The target is ribosomal RNA large subunit methyltransferase H from Pseudomonadota.

Target sequence: MKITLGVIGKCKAGSPEGEIIARYAERMKWTLNIREKDNASQQDEARFLQFCIAPGAKVVVLDERGKNISSPELAGIVENWMLSGCSEICFLIGGADGHLDSTRQKADLLLSFGRLTLPHILMRAVLTEQIYRIETIIGGHPYHRA

Starting binder sequence: NEPREYLLNLAKRLEKALKEEYPDEEDVSVEILEMDDDYMIIRMTAGNLTWIFEFEIDDYGDLSIEQLEFYEN

In silico complex, binder last:
């Protein structure tokens, strides 16, 4: 499985979130590719994020309007995509002003991390941890907790 | 202890990054509420926003992150 993160906001080299991501990426069997853009107009951000979507990829948009689902539920969705021949998933993290409707309309899954907000510095790190967790659930690895 | 040292350094670096994210806020901090050899519970504060996180390193060296609370004052 190939995973692409399209993210508004650049992660500085040596940052804590960058090191957390690297820690997970070293353990993942799936390929992780991160594409970042500095904050800009919503239109420019949306153009970048939508350009991150590879042909045939499943698209997950992180948005407050999205479904709040557990790691096992998300693992089930991803496993069904894999069984249907999906080899690439693109996750989109918007900027401070959120996504345009045109970006949300690209989603095969609109995802929320629940009603709790996260500091923006932790968004991509928490998402990467969730991706690692669903990989381990699909592979039957004992990482996930009951 | 290597996991403990990692978590201590992470808390300090998270505070620096949080201050960079909220440059106009005076009340930006990361405080360790609980610490052991392989986990910490921290409070991240930015203005009237507060997050409580648990960071844990398991026996395989894997980091996990759990948000315990969020609130506004």

All structures and effects described here come from computation, not from experimental measurement.

Phe53Leu, in the binder's third strand, is predicted to be tolerated. The phenylalanine lies against Leu118, Pro119 and Leu122 of the target, whereas the smaller leucine only grazes Leu122. The ring's extra reach into this hydrophobic patch seems to count for little. The starting design remains the parent sequence, the best so far and the basis for the next variant.

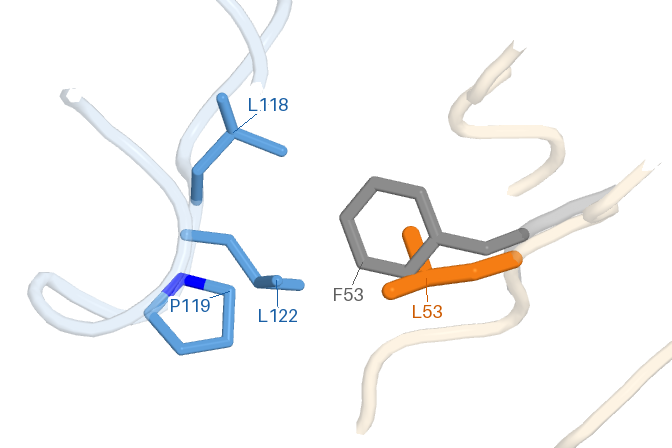
Phe53Leu near target Leu118, Pro119 and Leu122, with the old side chain in gray, the new one in orange and the target's residues in blue. Here and below, any dashes link polar atoms that lie close in one sampled model; a bond that most other predictions lack is treated as absent in the text.

Leu18Lys, in the binder's first helix, is predicted to impair binding. Leucine rests on target Ile121, and with lysine the complex can no longer be modelled reliably. A likely reason is that a charged group gives up water at a nonpolar contact and finds no partner in return. Leu18 stays.

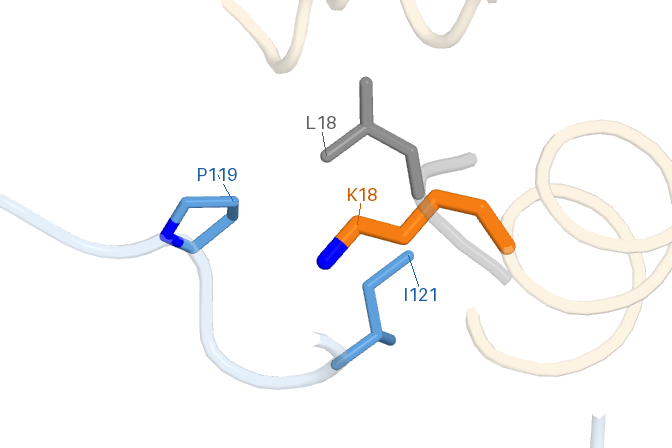
Leu18Lys beside target Pro119 and Ile121.

Arg13Ala + Gln67Asn leaves predicted binding about the same. In the first helix, Arg13 forms a salt bridge with target Glu19, hydrogen bonds to the backbone of target Gly14 and Ser15, and touches Pro16. Alanine keeps only the Pro16 contact. In the fourth strand, Asn67 loses glutamine's hydrogen bond to the target's Thr117 backbone but lies against Leu116 and Leu118. Either these polar bonds are worth little or the two changes offset each other, and neither is kept.

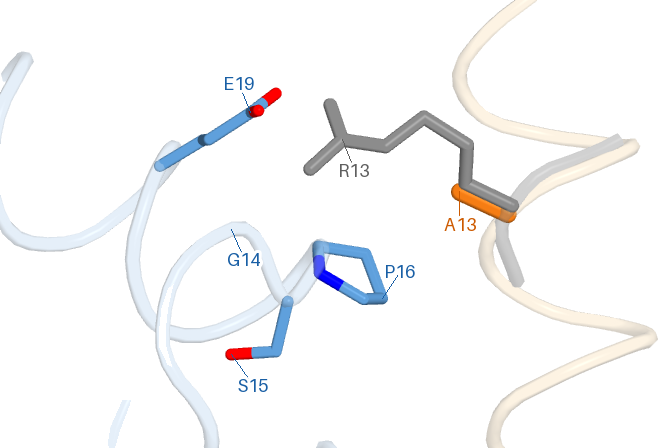
Arg13Ala with target Gly14, Ser15, Pro16 and Glu19.

Arg13Gly is predicted to improve binding. Glycine gives up all of the arginine's polar bonds and scarcely reaches target Pro16, while binder Leu63 gains a contact with target Tyr24. Removing the side chain may let the binder settle a little differently, although the local contacts do not explain the gain, and alanine showed none in its paired variant. Gly13 enters the parent sequence.

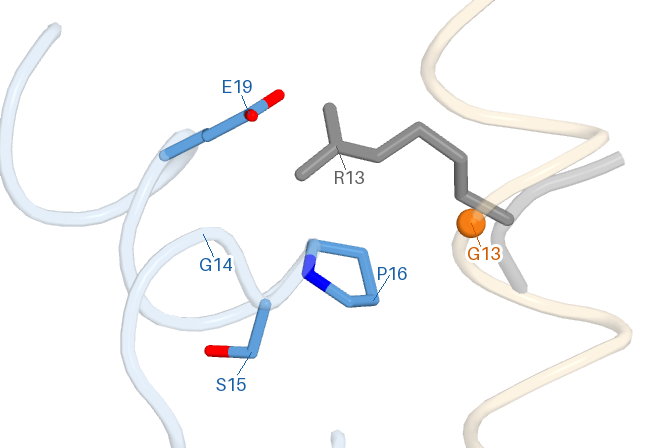
Arg13Gly with target Gly14, Ser15, Pro16 and Glu19.

Ser64Trp + Phe70Gln, both in the fourth strand, comes out far ahead in the prediction. Ser64 only skims the target, whereas tryptophan spreads its indole against Tyr132, Arg133, Tyr143 and His144, a surface well suited to an aromatic ring. Next to it, binder Ile65 gains backbone hydrogen bonds to target Glu129 and Arg133.

At position 70, a nonpolar contact with target Thr117 gives way to a glutamine that lies along Gly114 and Leu116 and hydrogen bonds to the backbone of Arg115 and Leu116. An amide can satisfy exposed loop backbone as a phenyl ring cannot. This variant alone cannot divide the credit, and both substitutions are carried forward.

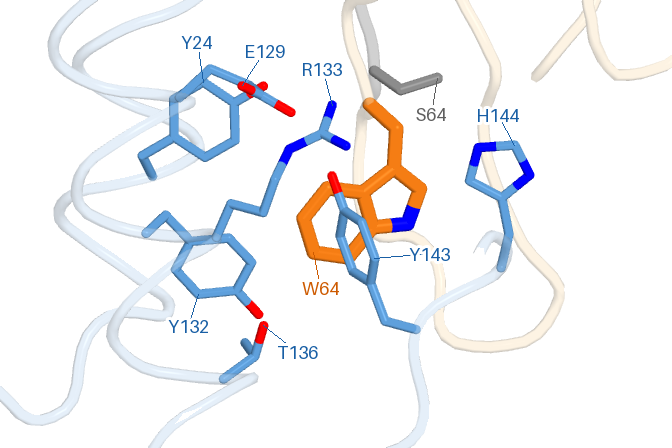
Ser64Trp among target residues including Tyr132, Arg133, Tyr143 and His144.

Leu10Pro is predicted to diminish binding greatly. From the first helix, leucine contacts target Pro16 and Ile20, and the proline variant has no dependable placement on the target. Proline lacks the amide hydrogen that a helix needs, so it probably distorts the helix as well as removing a hydrophobic contact. The parent sequence keeps Leu10.

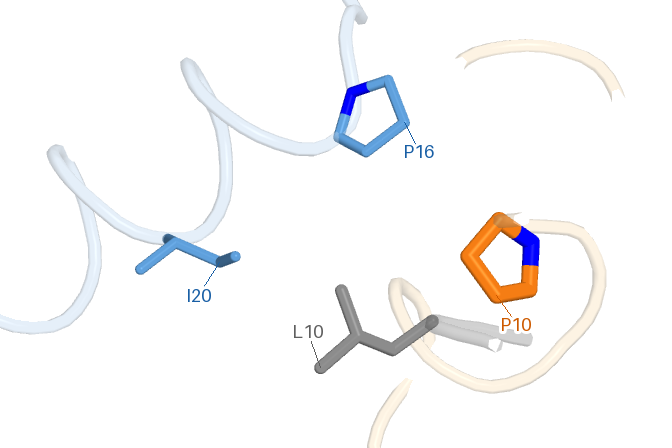
Leu10Pro facing target Pro16 and Ile20.

Trp64Ser is far inferior by the score. Serine cannot cover target Tyr132, Arg133, Tyr143 and His144 as the indole does. Binder Ile65 also loses its backbone hydrogen bonds, and binder Glu66 its salt bridge to target Arg133. Because Gln70 is still present, this reversal isolates Trp64 as a major contributor, probably both through its own contacts and by holding the neighboring strand in place. Tryptophan is retained.

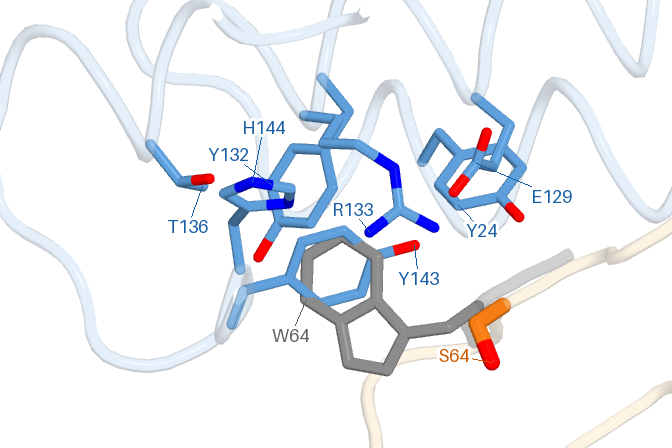
Trp64Ser among target residues including Tyr132, Arg133, Tyr143 and His144.

Phe53Leu, now in the parent sequence containing Gly13, Trp64 and Gln70, makes no appreciable difference to the prediction. Phenylalanine's contacts with target Leu118 and Leu122 shrink to a faint touch on Leu122, while binder Gln67 picks up Leu118. In both backgrounds, then, a smaller hydrophobic side chain appears sufficient. With nothing gained, Phe53 stays.

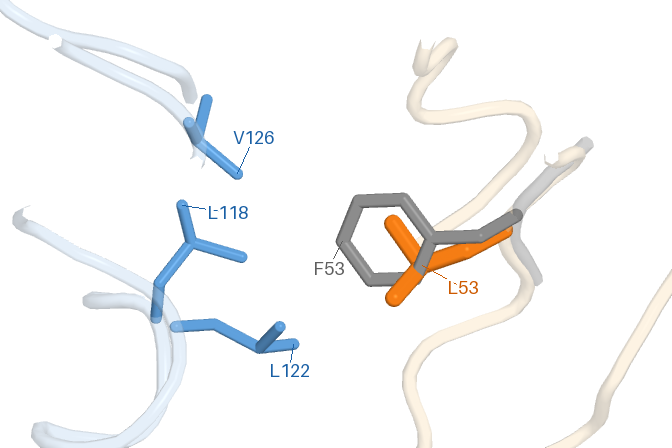
Phe53Leu near target Leu118, Leu122 and Val126.

Asp62Asn, in the fourth strand, is predicted to be severely damaging. Aspartate forms a salt bridge with target Arg27 and a hydrogen bond with Tyr132. Asparagine has nearly the same shape and still hydrogen bonds to both, but it carries no charge. Nearby, binder Trp64 loses target Tyr143, and binder Ile65 its backbone bond to Glu129. The inference is that the negative charge itself matters here, and Asp62 is kept.

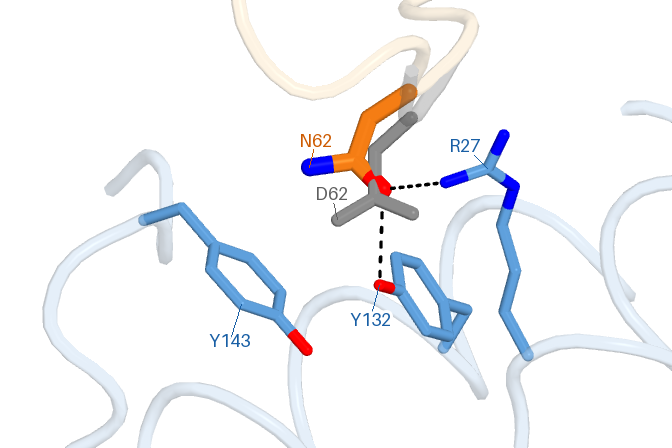
Asp62Asn with target Arg27, Tyr132 and Tyr143.

Leu14Met + Glu56His is about level with the parent sequence by the score. In the first helix, methionine preserves leucine's contact with target Pro16 but not that with Leu122. In the third strand, Glu56 hydrogen bonds to target His144, whereas histidine finds no lasting partner. Barring compensation between the two, another nonpolar residue serves at position 14 and the His144 bond is dispensable. Neither substitution is adopted.

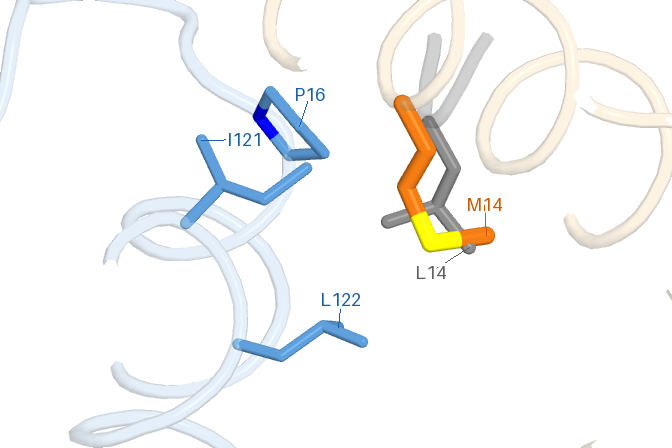
Leu14Met beside target Pro16, Ile121 and Leu122.

Leu14Gln falls far behind in the prediction. Leucine's contacts with target Pro16 and Leu122 give way to a complex whose arrangement is uncertain. Glutamine is close to methionine in size, so polarity is the likelier problem: its amide would sit among nonpolar groups that offer no hydrogen bonds. Leu14 remains.

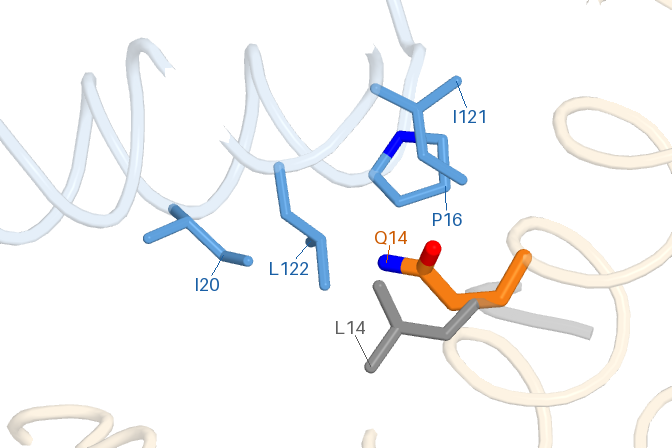
Leu14Gln beside target Pro16, Ile20, Ile121 and Leu122.

Asp62Thr + Tyr71Gln, both in the fourth strand, is predicted to impair binding severely. Threonine still touches target Tyr132 but loses the hydrogen bond to it and the salt bridge to Arg27. Tyr71 only brushes target Leu116, and glutamine makes no persistent contact. Binder Trp64 and Gln70 lose some contacts too. The result with Asp62Asn suggests that the missing charge could suffice to explain the decline, though a share from position 71 cannot be excluded. The pair is discarded.

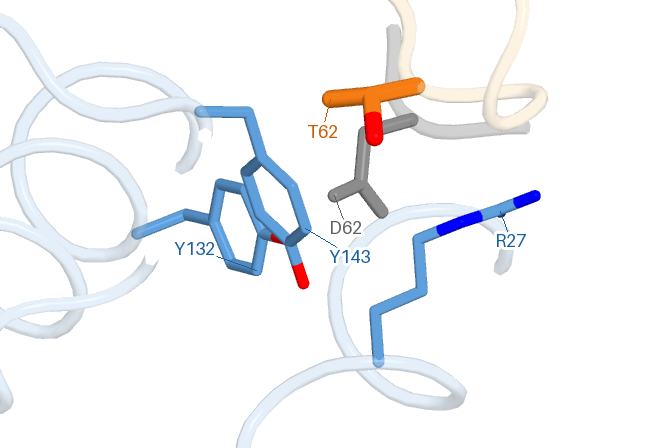
Asp62Thr with target Arg27, Tyr132 and Tyr143.

Glu56Lys is predicted to be tolerated. The hydrogen bond to target His144 disappears and lysine has no stable contact, while binder Tyr60 and Asp62 reach target His141. That even a charge reversal has so little effect suggests a peripheral position, where the side chain can turn toward water. The parent sequence is unchanged.

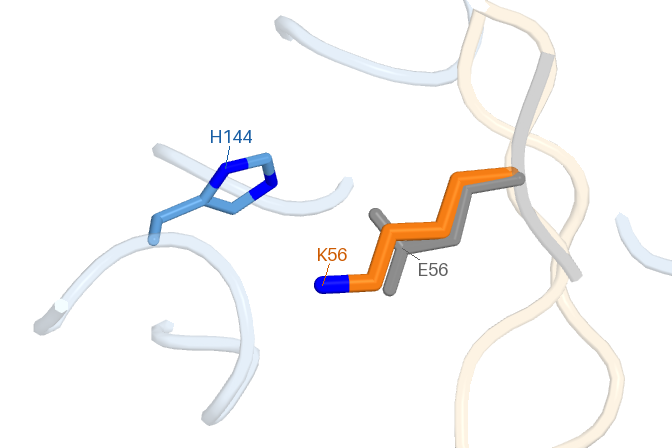
Glu56Lys near target His144.

Tyr6Trp, near the start of the first helix, is predicted to boost binding. In the parent sequence, tyrosine makes only glancing contact with target Ile20 and Arg23. Tryptophan lies against Glu19 and Arg23 of that same target helix. The broader ring plausibly bridges a gap and covers the aliphatic portions of these long charged side chains. Trp6 is carried forward.

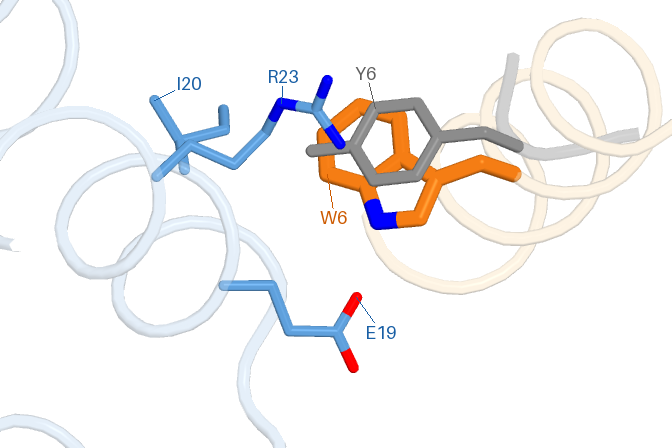
Tyr6Trp facing target Glu19, Ile20 and Arg23.

Glu20Asn + Glu21Leu, toward the other end of the binder's first helix, is far inferior by the score. Glu20 forms a salt bridge with target Lys12, which asparagine does not replace. Glu21 lies against target Pro119 and His120 and hydrogen bonds to the backbone of His120 and Ile121, while leucine offers only a nonpolar contact with Ile121.

These target residues begin a helix, where free backbone NH groups welcome a carboxylate. Losing that cap is a plausible cause, but so is losing the salt bridge, and the variant does not separate them. Both glutamates stay.

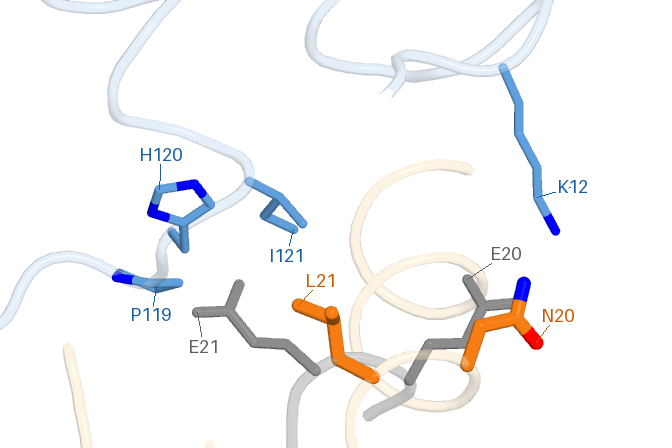
Glu20Asn + Glu21Leu with target Lys12, Pro119, His120 and Ile121.

Glu66Gln, in the fourth strand, comes out behind in the prediction. The salt bridge to target Arg133 is lost, and glutamine has only a marginal contact with Arg145. Binder Ile65 also loses its backbone hydrogen bond to Arg133. As at position 62, an amide of similar shape seems a poor substitute for a carboxylate facing arginine, though the penalty is smaller here. Glu66 is retained.

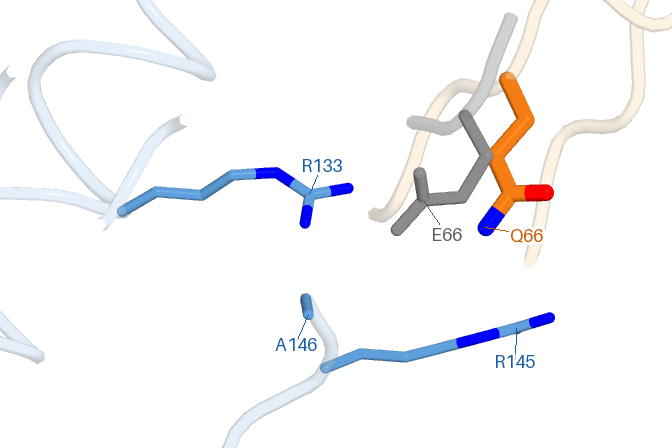
Glu66Gln near target Arg133, Arg145 and Ala146.

Glu66Leu is predicted to diminish binding. Leucine cannot pair with target Arg133 and makes no consistent contact of its own, and further along the strand binder Gln67 and Gln70 lose hydrogen bonds to the target backbone. Since a polar and a nonpolar replacement both fall short, the lost charge is the simplest shared explanation. The glutamate again stays.

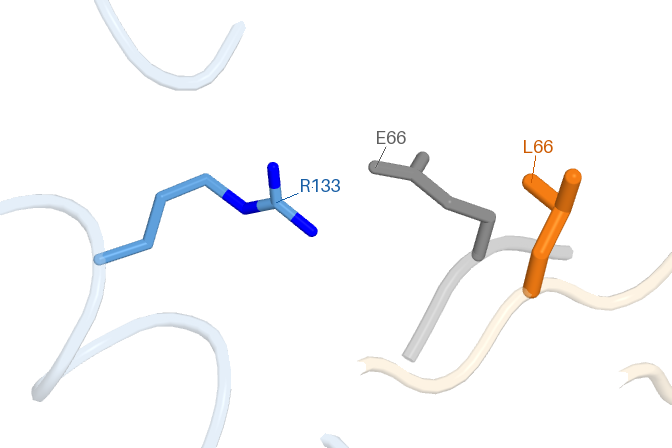
Glu66Leu near target Arg133.

Glu56Gln is neutral in the prediction. In the current parent sequence, Glu56 forms a salt bridge with target Arg145, which glutamine only just reaches. This agrees with the histidine and lysine variants: position 56 changes partners between models and seems to depend on neither. A modelled salt bridge is therefore not always an important one. The substitution is not kept.

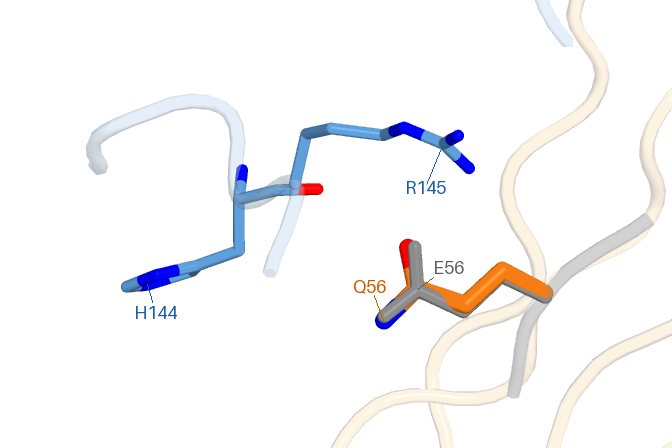
Glu56Gln near target His144 and Arg145.

The best design overall carries Tyr6Trp + Arg13Gly + Ser64Trp + Phe70Gln. It is far superior to the starting design by the score, and its interface is modelled with confidence.

Final binder sequence: NEPREWLLNLAKGLEKALKEEYPDEEDVSVEILEMDDDYMIIRMTAGNLTWIFEFEIDDYGDLWIEQLEQYEN

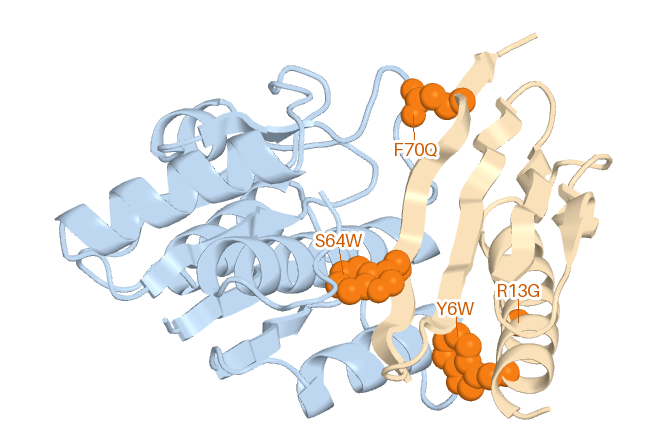
The whole final complex, with the target in pale blue, the binder in pale orange and the side chains that differ from the start as orange spheres.

Against this target, the predictions favor a binder whose first helix presents nonpolar side chains at positions 10, 14 and 18 to the target's Pro16, Ile20, Pro119, Ile121 and Leu122. Proline at 10, glutamine at 14 and lysine at 18 are all to be avoided. On the same helix, tryptophan is preferred at 6, against target Glu19 and Arg23, and glycine is preferred to arginine at 13. Glu20 and Glu21, which meet target Lys12 and the backbone of His120 and Ile121, are best preserved, although they were tested only together.

Along the binder's fourth strand, the predictions favor tryptophan at 64, against target Tyr132 and Arg133, flanked by two carboxylates: Asp62 for target Arg27 and Glu66 for target Arg133. Shrinking the ring to serine or neutralizing either acid is predicted to weaken binding, with large losses at 62 and 64. Gln70 suits the backbone of the target loop at Arg115 and Leu116, though its separate contribution is unknown. There is more freedom in the third strand, where position 53 accepts leucine as well as phenylalanine and position 56 accepts either charge or none.